Substitutions in a minibinder against a Methanoregulaceae cache domain-containing protein

The target is a cache domain-containing protein from Methanoregulaceae: MLLSCSFLPAVRKDHPAGIPAAVPGPEPAIIFNETLVAFVDEAVRYAQAHGKEDALLEFSNPDGSFVRGELYIYAYDFDDVVLAHPFSPERIGTNRTNERDAYGNLYSYKFINAAKNGSGFVRFAYSNPARNKTIEEKLGYVKKVDDTWWLGSGVYTGPARDTA

The starting minibinder is: MSLKEAAKLLVRLLKKFVKLSPKHKKALEEAEEEVDEEESEDLEELREILAKMLERAEEFYKAGKMEILRAFLIGIGPWFVYQLKQIKEAKQ

A model of the two together, with the target as the first chain:
């Protein structure tokens, strides 16, 4: 008797939202996760040790100790207002609630919800205008600093065009 | 407004609204002193961007959004120091 190769994992039936089921995707990116978590944890410890204003100064500094290759810190309050960015200071003070990813989906609520839970990972798509608006996929990790603000960082989860 | 005038205003606003550590205060003051009155396309672009950001800082102040104003000034400070450094290094 020949065995069929049709072993498929069961799709989860308790999907938490009215959104159609996402593409099933085992994502074995553990190495990126550990590096990203350690970087963000260090930033939170820095903020706790030095206070909010000193931390925001360091995070917004392109020559600061929290710009490491592609890794940098972005910070927000719980009204989704940008508090720090090392390369795009014009974004500081803007509300990102209605910002859409490269597929047109609101995505900022995923970050705030993860931060409210203490910490968490978020995946999102990014259109890079400097590289002919190619869509790049990123993994973010965010962590709450205190009841007033949170921060995070991100990495590519797959090869960008420039890395292929 | 000239780049030097904009830089002086930025440093005054940061000192007024933000509790700066000695390290950050020194970096800002050094950048202010390093502003040349010479013209270049890069310095003119920096001036235009900084002037627009200072106008926006005034809007936050007039709206009474003091926490946002502080965060905004905090972001501009290190950005300005960095941009000026990059422009000077490219000229050398």
């Amino acid at each position: 008797m020949l065995l069929s190769c049709s072993f498929l994992p069961a799709v989860r039936k308790d999907h938490p939202a009215g959104i159609p089921a996402a593409v099933p995707g085992p994502e074995p990116a553990i190495i990126f996760n550990e590096t990203l978590v350690a970087f963000v944890d260090e930033a939170v410890r820095y903020a706790q040790a030095h206070g909010k204003e000193d931390a925001l100064l360091e995070f917004s500094n392109p020559d600061g100790s929290f710009v490491r290759g592609e890794l940098y810190i972005y910070a927000y309050d719980f009204d989704d207002v940008v508090l720090a960015h090392p390369f795009s200071p014009e974004r500081i003070g803007t509300n990102r609630t209605n910002e859409r990813d490269a597929y047109g989906n609101l995505y900022s609520y995923k970050f705030i919800n993860a931060a409210k839970n203490g910490s968490g990972f978020v995946r999102f798509a990014y259109s890079n205008p400097a590289r002919n608006k190619t869509i790049e996929e990123k993994l973010g990790y965010v962590k709450k600093v205190d009841d007033t603000w949170w921060l995070g960082s991100g990495v590519y989860t797959g090869p960008a065009r420039d890395t292929a | 407004m000239s780049l030097k005038e904009a830089a002086k205003l930025l440093v005054r606003l940061l000192k007024k609204f933000v509790k700066l550590s000695p390290k950050h205060k020194k970096a800002l003051e050094e950048a202010e002193e390093e502003v040349d009155e010479e013209e270049s396309e890069d310095l003119e672009e920096l001036r235009e961007i900084l002037a627009k950001m200072l106008e926006r800082a005034e809007e936050f102040y007039k709206a009474g959004k003091m926490e946002i104003l502080r965060a905004f000034l905090i972001g501009i400070g290190p950005w300005f120091v960095y941009q000026l450094k990059q422009i000077k290094e490219a000229k050398q």

All structures here are predictions, and each outcome comes from comparing computed interfaces, with nothing measured.

The first round combines His24Arg, in the binder's second helix, with Ala71Asp, in its fourth, and predicted affinity decreases. Arg24 keeps the histidine's contact with target Leu57 and adds salt bridges to Asp54 and Glu58, plus hydrogen bonds to Tyr46 and the Asp54 backbone. Ala71, however, sits against target Leu83, while Asp71 only grazes Leu56, Leu83 and Ile92. A carboxylate among these hydrophobic residues may cost more than the arginine gains, though the effects are not separated.

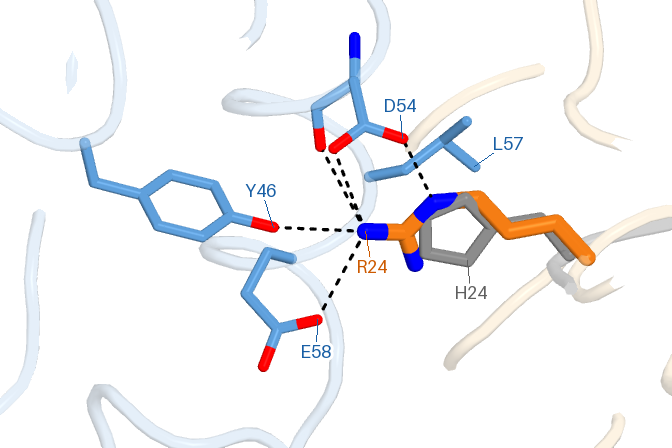
His24Arg, with the old side chain in gray, the new in orange, and target Tyr46, Asp54, Leu57 and Glu58 in blue. Throughout, dashed lines are the polar contacts of just the one model drawn; a bond that most other predictions lack is treated as absent in the text.

Lys85Arg, in the fourth helix, scores level with the starting design, which remains the running best. Either side chain forms a salt bridge with target Asp63, so the two positive groups appear interchangeable.

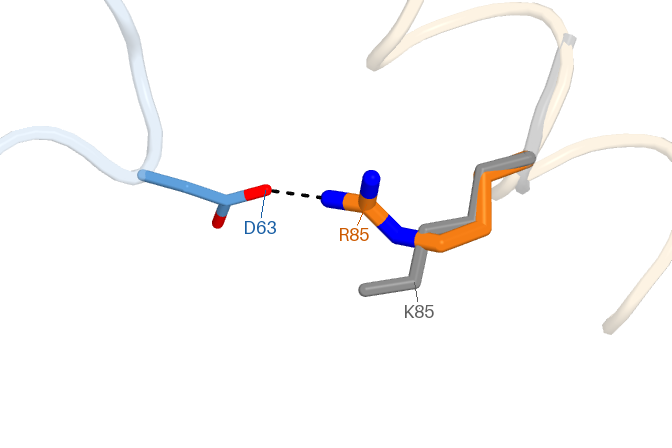
Lys85Arg beside target Asp63, with the old binder laid onto the new pose.

Ile74Phe and Tyr82Asn, both in the fourth helix, together underperform in silico. Phe74 meets target Glu53, Leu56 and Leu57 as the isoleucine does, while Asn82 keeps the tyrosine's contact with target Pro62 but loses Asp63. Elsewhere, binder Leu20 leaves target Leu57, and binder Glu67 gains a salt bridge to target Lys52. Reduced packing could be responsible, but neither substitution can be singled out.

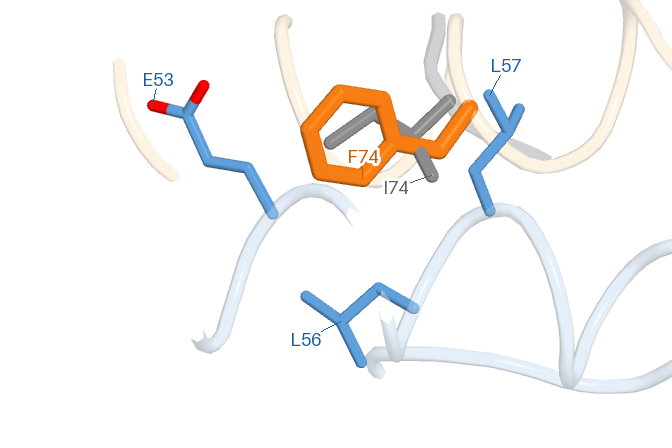
Ile74Phe with target Glu53, Leu56 and Leu57.

With Arg56Tyr, in the third helix, the design scores below the running best. Arg56 donates hydrogen bonds to the target backbone at Glu90 and Ile92. The tyrosine instead lies against Leu2 and Leu3 near the start of the target chain, apparently a poor exchange.

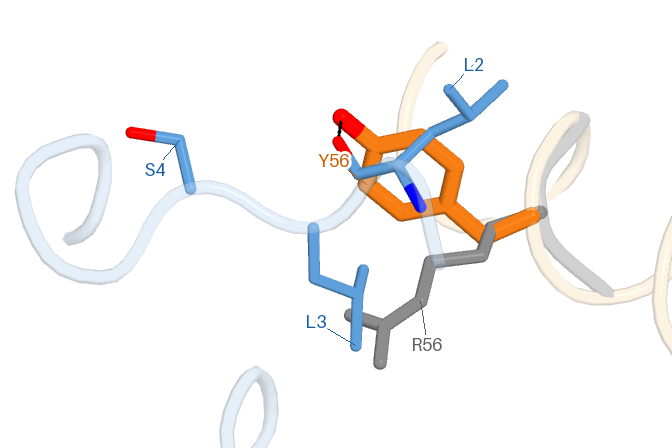
Arg56Tyr with target Leu2, Leu3 and Ser4, the old binder overlaid on the new pose.

Met53Ile and Arg56Gly come next, both in the third helix, and predicted affinity decreases sharply. Met53 rests on target Pro89 and Glu90, beside the arginine's hydrogen bonds. Neither replacement holds a steady contact, and the binder shifts, plausibly because this helix loses much of its grip.

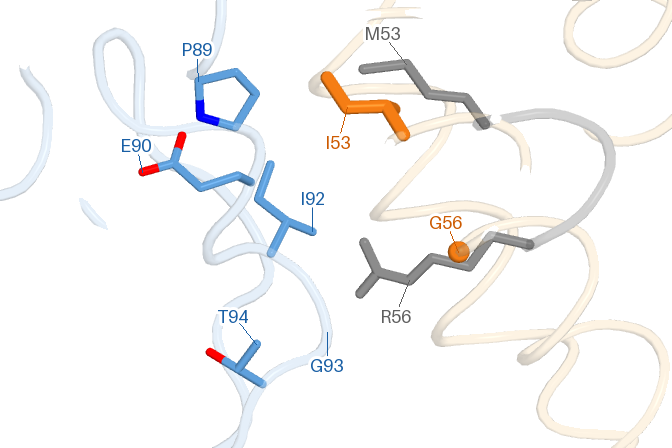
Arg56Gly and Met53Ile with target Pro89, Glu90, Ile92, Gly93 and Thr94.

Val18Met, in the loop before the binder's second helix, underperforms in silico. The valine only brushes target Glu53, whereas the longer methionine settles against it. The pose also moves, so the extra contact may come at the expense of the overall fit.

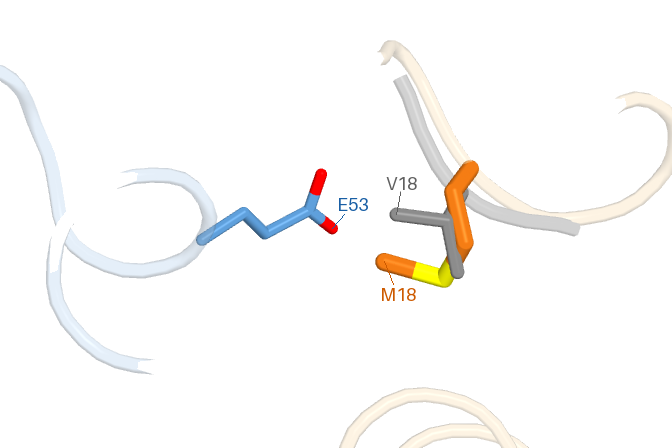
Val18Met near target Glu53, with the old binder superposed on the new pose.

At the same position, Val18Arg scores below the running best. Arginine makes no more of target Glu53 than valine does, despite its complementary charge. The pose shifts again and binder Leu20 loses target Leu57, suggesting that long side chains here disturb how the loop sits.

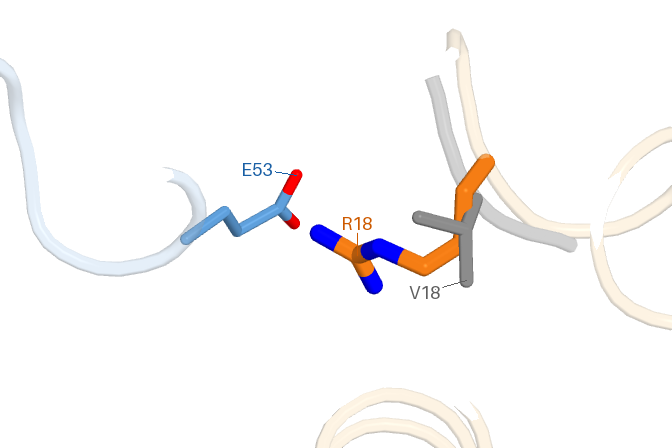
Val18Arg near target Glu53, the old binder overlaid on the new pose.

When Arg56Lys is paired with Lys85Gln, predicted affinity decreases. Lys56 keeps the hydrogen bond to the backbone of target Glu90 but not Ile92, and neutral Gln85 gives up the salt bridge to target Asp63. Either loss could contribute.

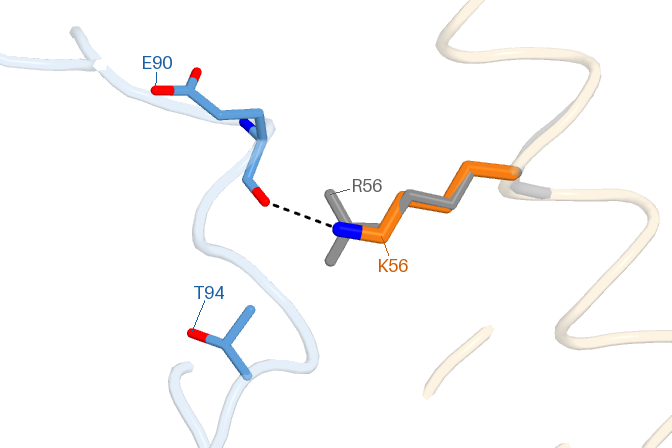
Arg56Lys with target Glu90 and Thr94, the old binder laid onto the new pose.

Met53Tyr outperforms the starting design in silico and becomes the running best. Tyrosine preserves the methionine's packing against target Pro89 and Glu90 and adds a hydrogen bond to Glu90. Aromatic rings sit well on proline and a hydroxyl suits glutamate, which probably explains the gain.

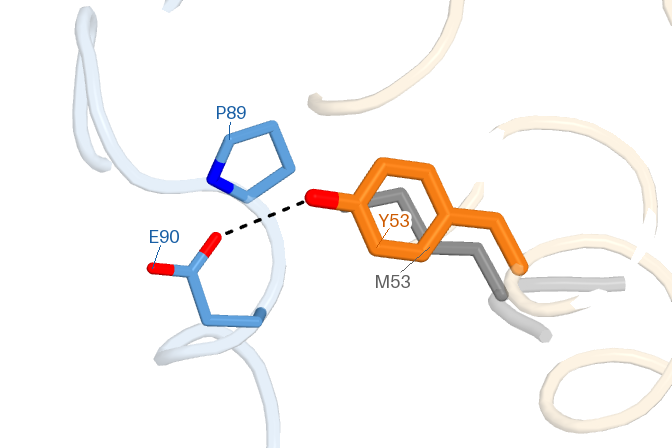
Met53Tyr with target Pro89 and Glu90.

On this Tyr53 background, Ser21Tyr leaves predicted affinity essentially unchanged and is not kept. The serine, in the loop before the second helix, hydrogen-bonds to target Asp54, while the tyrosine leans against that residue. Binder His24 also loses a hydrogen bond to target Glu58, so the new packing may roughly offset the polar losses.

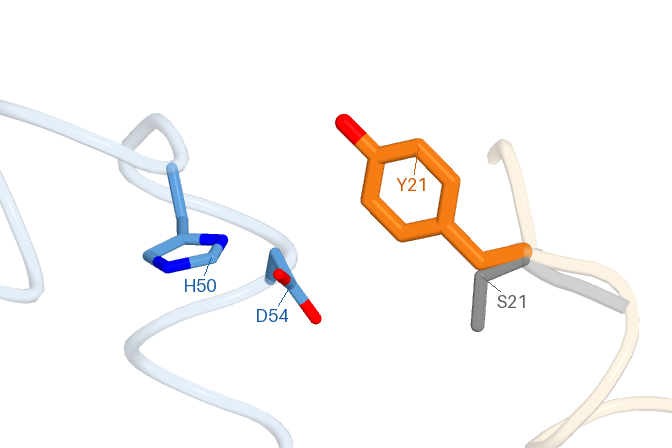
Ser21Tyr with target His50 and Asp54, the old binder superposed on the new pose.

Leu28Phe, in the second helix, and Ile68Ala, in the fourth, together score above the running best, and both are carried forward. Leu28 has no stable target contact, but the larger Phe28 reaches target Leu57. Ala68 gives up the isoleucine's contact with target Val81 and only skims Gly93, which binder Phe60 now rests against. Meanwhile, binder Leu20 loses target Leu57, and binder Lys23 and His24 lose their polar links to target Glu58. Covering a leucine with an aromatic ring is a plausible benefit, but the result belongs to the pair.

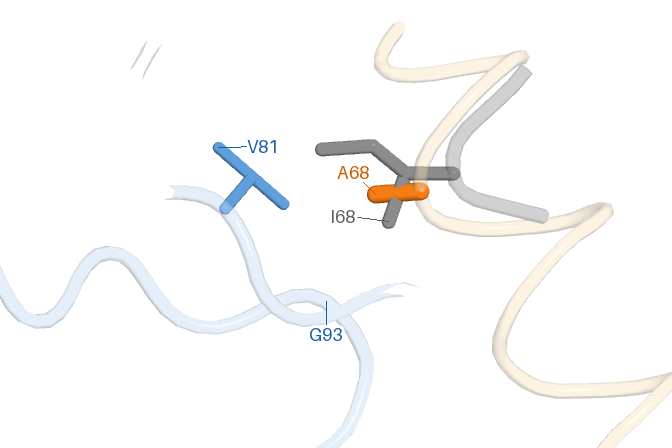
Ile68Ala with target Val81 and Gly93.

With Gly75Pro, in the fourth helix, the design scores far below the running best. Gly75 lies at the edge of contact with target Ser60 and Ile92. Proline presses against Ile92, the pose shifts, and binder Tyr53 loses its hold on target Pro89 and Glu90. New polar links from binder Ser21 and His24 to target Asp54, and from binder Lys23 to target Glu58, do not compensate. Proline lacks the amide hydrogen a helix needs and probably distorts this one.

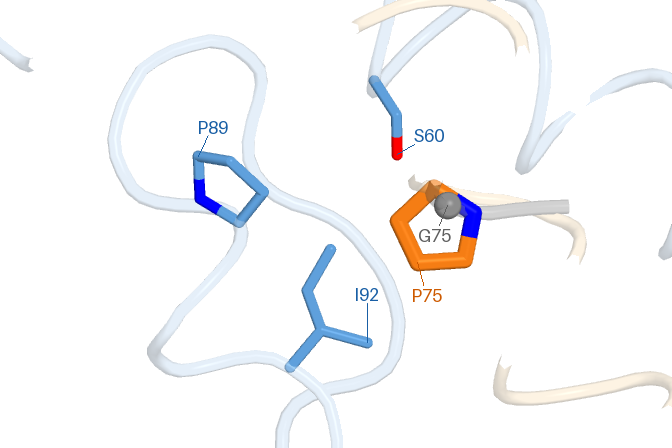
Gly75Pro with target Ser60, Pro89 and Ile92, the old binder overlaid on the new pose.

Arg56Lys, now alone, makes no appreciable difference to predicted affinity, and arginine stays. In this background Arg56 hydrogen-bonds only to the backbone of target Glu90, and lysine does the same. This hints that Lys85Gln was the costly half of the earlier pair, although the backgrounds differ.

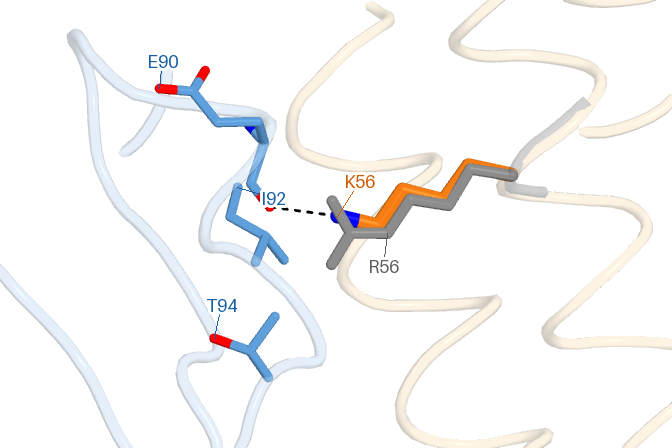
Arg56Lys with target Glu90, Ile92 and Thr94.

The next round makes Pro78Gln in the fourth helix, and predicted affinity increases, giving a new running best. Glutamine retains the proline's contacts with target Leu57, Ser60 and Asn61 and adds a hydrogen bond to the Leu57 backbone. Binder Leu20 returns to that leucine, while binder Ile74 loses target Glu53. The gain could reflect the new bond, a more regular helix without proline, or both.

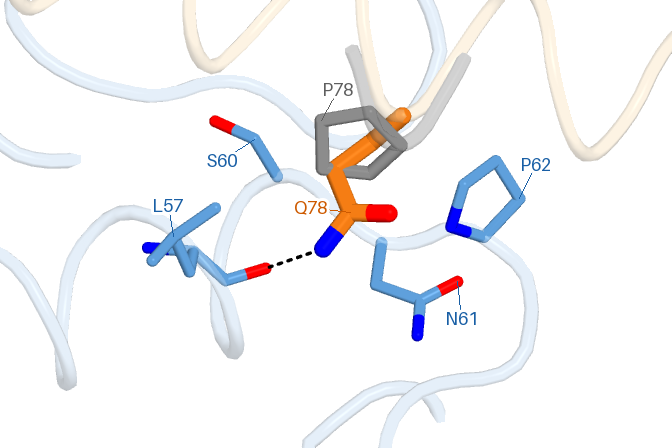
Pro78Gln with target Leu57, Ser60, Asn61 and Pro62.

Ser21Asn scores on a par with the running best and is set aside. The loop serine by now has no consistent target partner, and asparagine restores a hydrogen bond to target Asp54. Such a bond may be worth little more than the bonds to water it replaces.

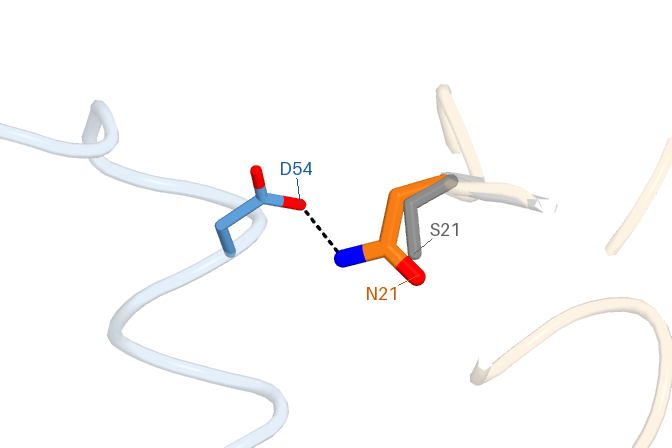
Ser21Asn beside target Asp54, with the old binder laid onto the new pose.

With Ala68Leu, predicted affinity holds steady, so alanine remains. Leucine fills out the contact with target Val81 and Gly93, and binder Ile76 picks up target Pro89. The contacts do not explain why this extra packing brings no benefit.

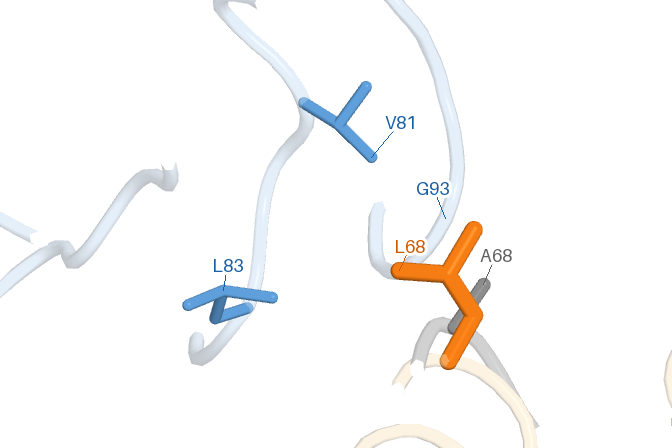
Ala68Leu with target Val81, Leu83 and Gly93.

Tyr53Pro combined with Ala71Gly underperforms in silico. Pro53 loses the tyrosine's packing and hydrogen bond at target Pro89 and Glu90, and Gly71, lacking alanine's methyl group, scarcely reaches target Leu83. Binder Gln78 also loses its packing against target Leu57, while binder Ile76 gains target Pro89. Both substitutions remove contacts and tend to destabilize helices, so either could be responsible.

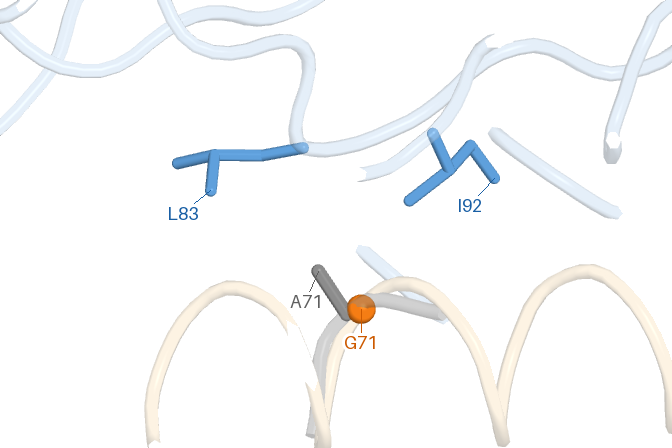
Ala71Gly with target Leu83 and Ile92, the old binder superposed on the new pose.

Arg56Gln with Gln78Met scores about the same as the running best, and neither is kept. Gln56 loses the hydrogen bond to the backbone of target Glu90. Met78 still lies against target Leu57, Ser60 and Asn61 but lacks the glutamine's hydrogen bond. Unless opposing effects cancel, neither bond is essential here, which would favor removal of proline as the reason for the gain from Pro78Gln.

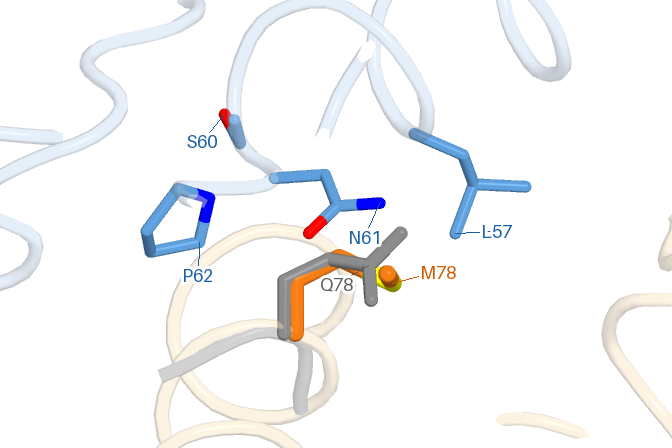
Gln78Met with target Leu57, Ser60, Asn61 and Pro62.

The best design overall carries Leu28Phe, Met53Tyr, Ile68Ala and Pro78Gln. It scores far above the starting design, and its interface is predicted with confidence.

Its sequence is: MSLKEAAKLLVRLLKKFVKLSPKHKKAFEEAEEEVDEEESEDLEELREILAKYLERAEEFYKAGKMEALRAFLIGIGQWFVYQLKQIKEAKQ

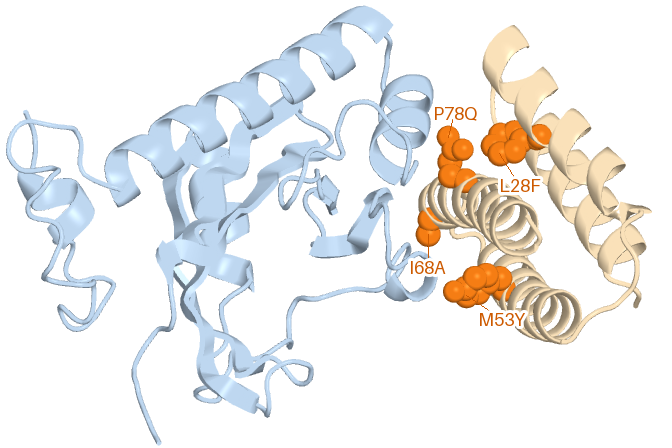
The final complex, with the target in pale blue, the binder in pale orange and side chains that differ from the start as orange spheres.

Against this target, the predictions favor a binder that covers the exposed hydrophobic residues with undistorted helices. Target Leu57 is surrounded by binder Leu20, His24, Phe28, Ile74 and Gln78. Phenylalanine at binder position 28 is favored together with Ala68, and glutamine suits position 78 better than proline, with methionine a possible alternative. At target Pro89 and Glu90, the preferred residue at binder position 53 is tyrosine, offering both a ring and a hydrogen bond donor. The binder's aromatic Trp79, Phe72 and Phe60 cover target Pro89, Ile92 and Gly93 respectively, though none is varied here.

Other preferences rest partly on paired substitutions and are less certain: a small nonpolar residue at binder position 71 against target Leu83, tyrosine at 82 over target Pro62 and Asp63, and a positive charge at 85 for that same aspartate. Binder position 56 accepts arginine or lysine against the target backbone, and glutamine at least alongside Met78. Added contacts at binder positions 21 and 68 bring no predicted gain. The predictions argue against proline at binder position 75, long side chains at 18, tyrosine at 56, and combinations that strip the contacts of position 53 or put aspartate or glycine at 71.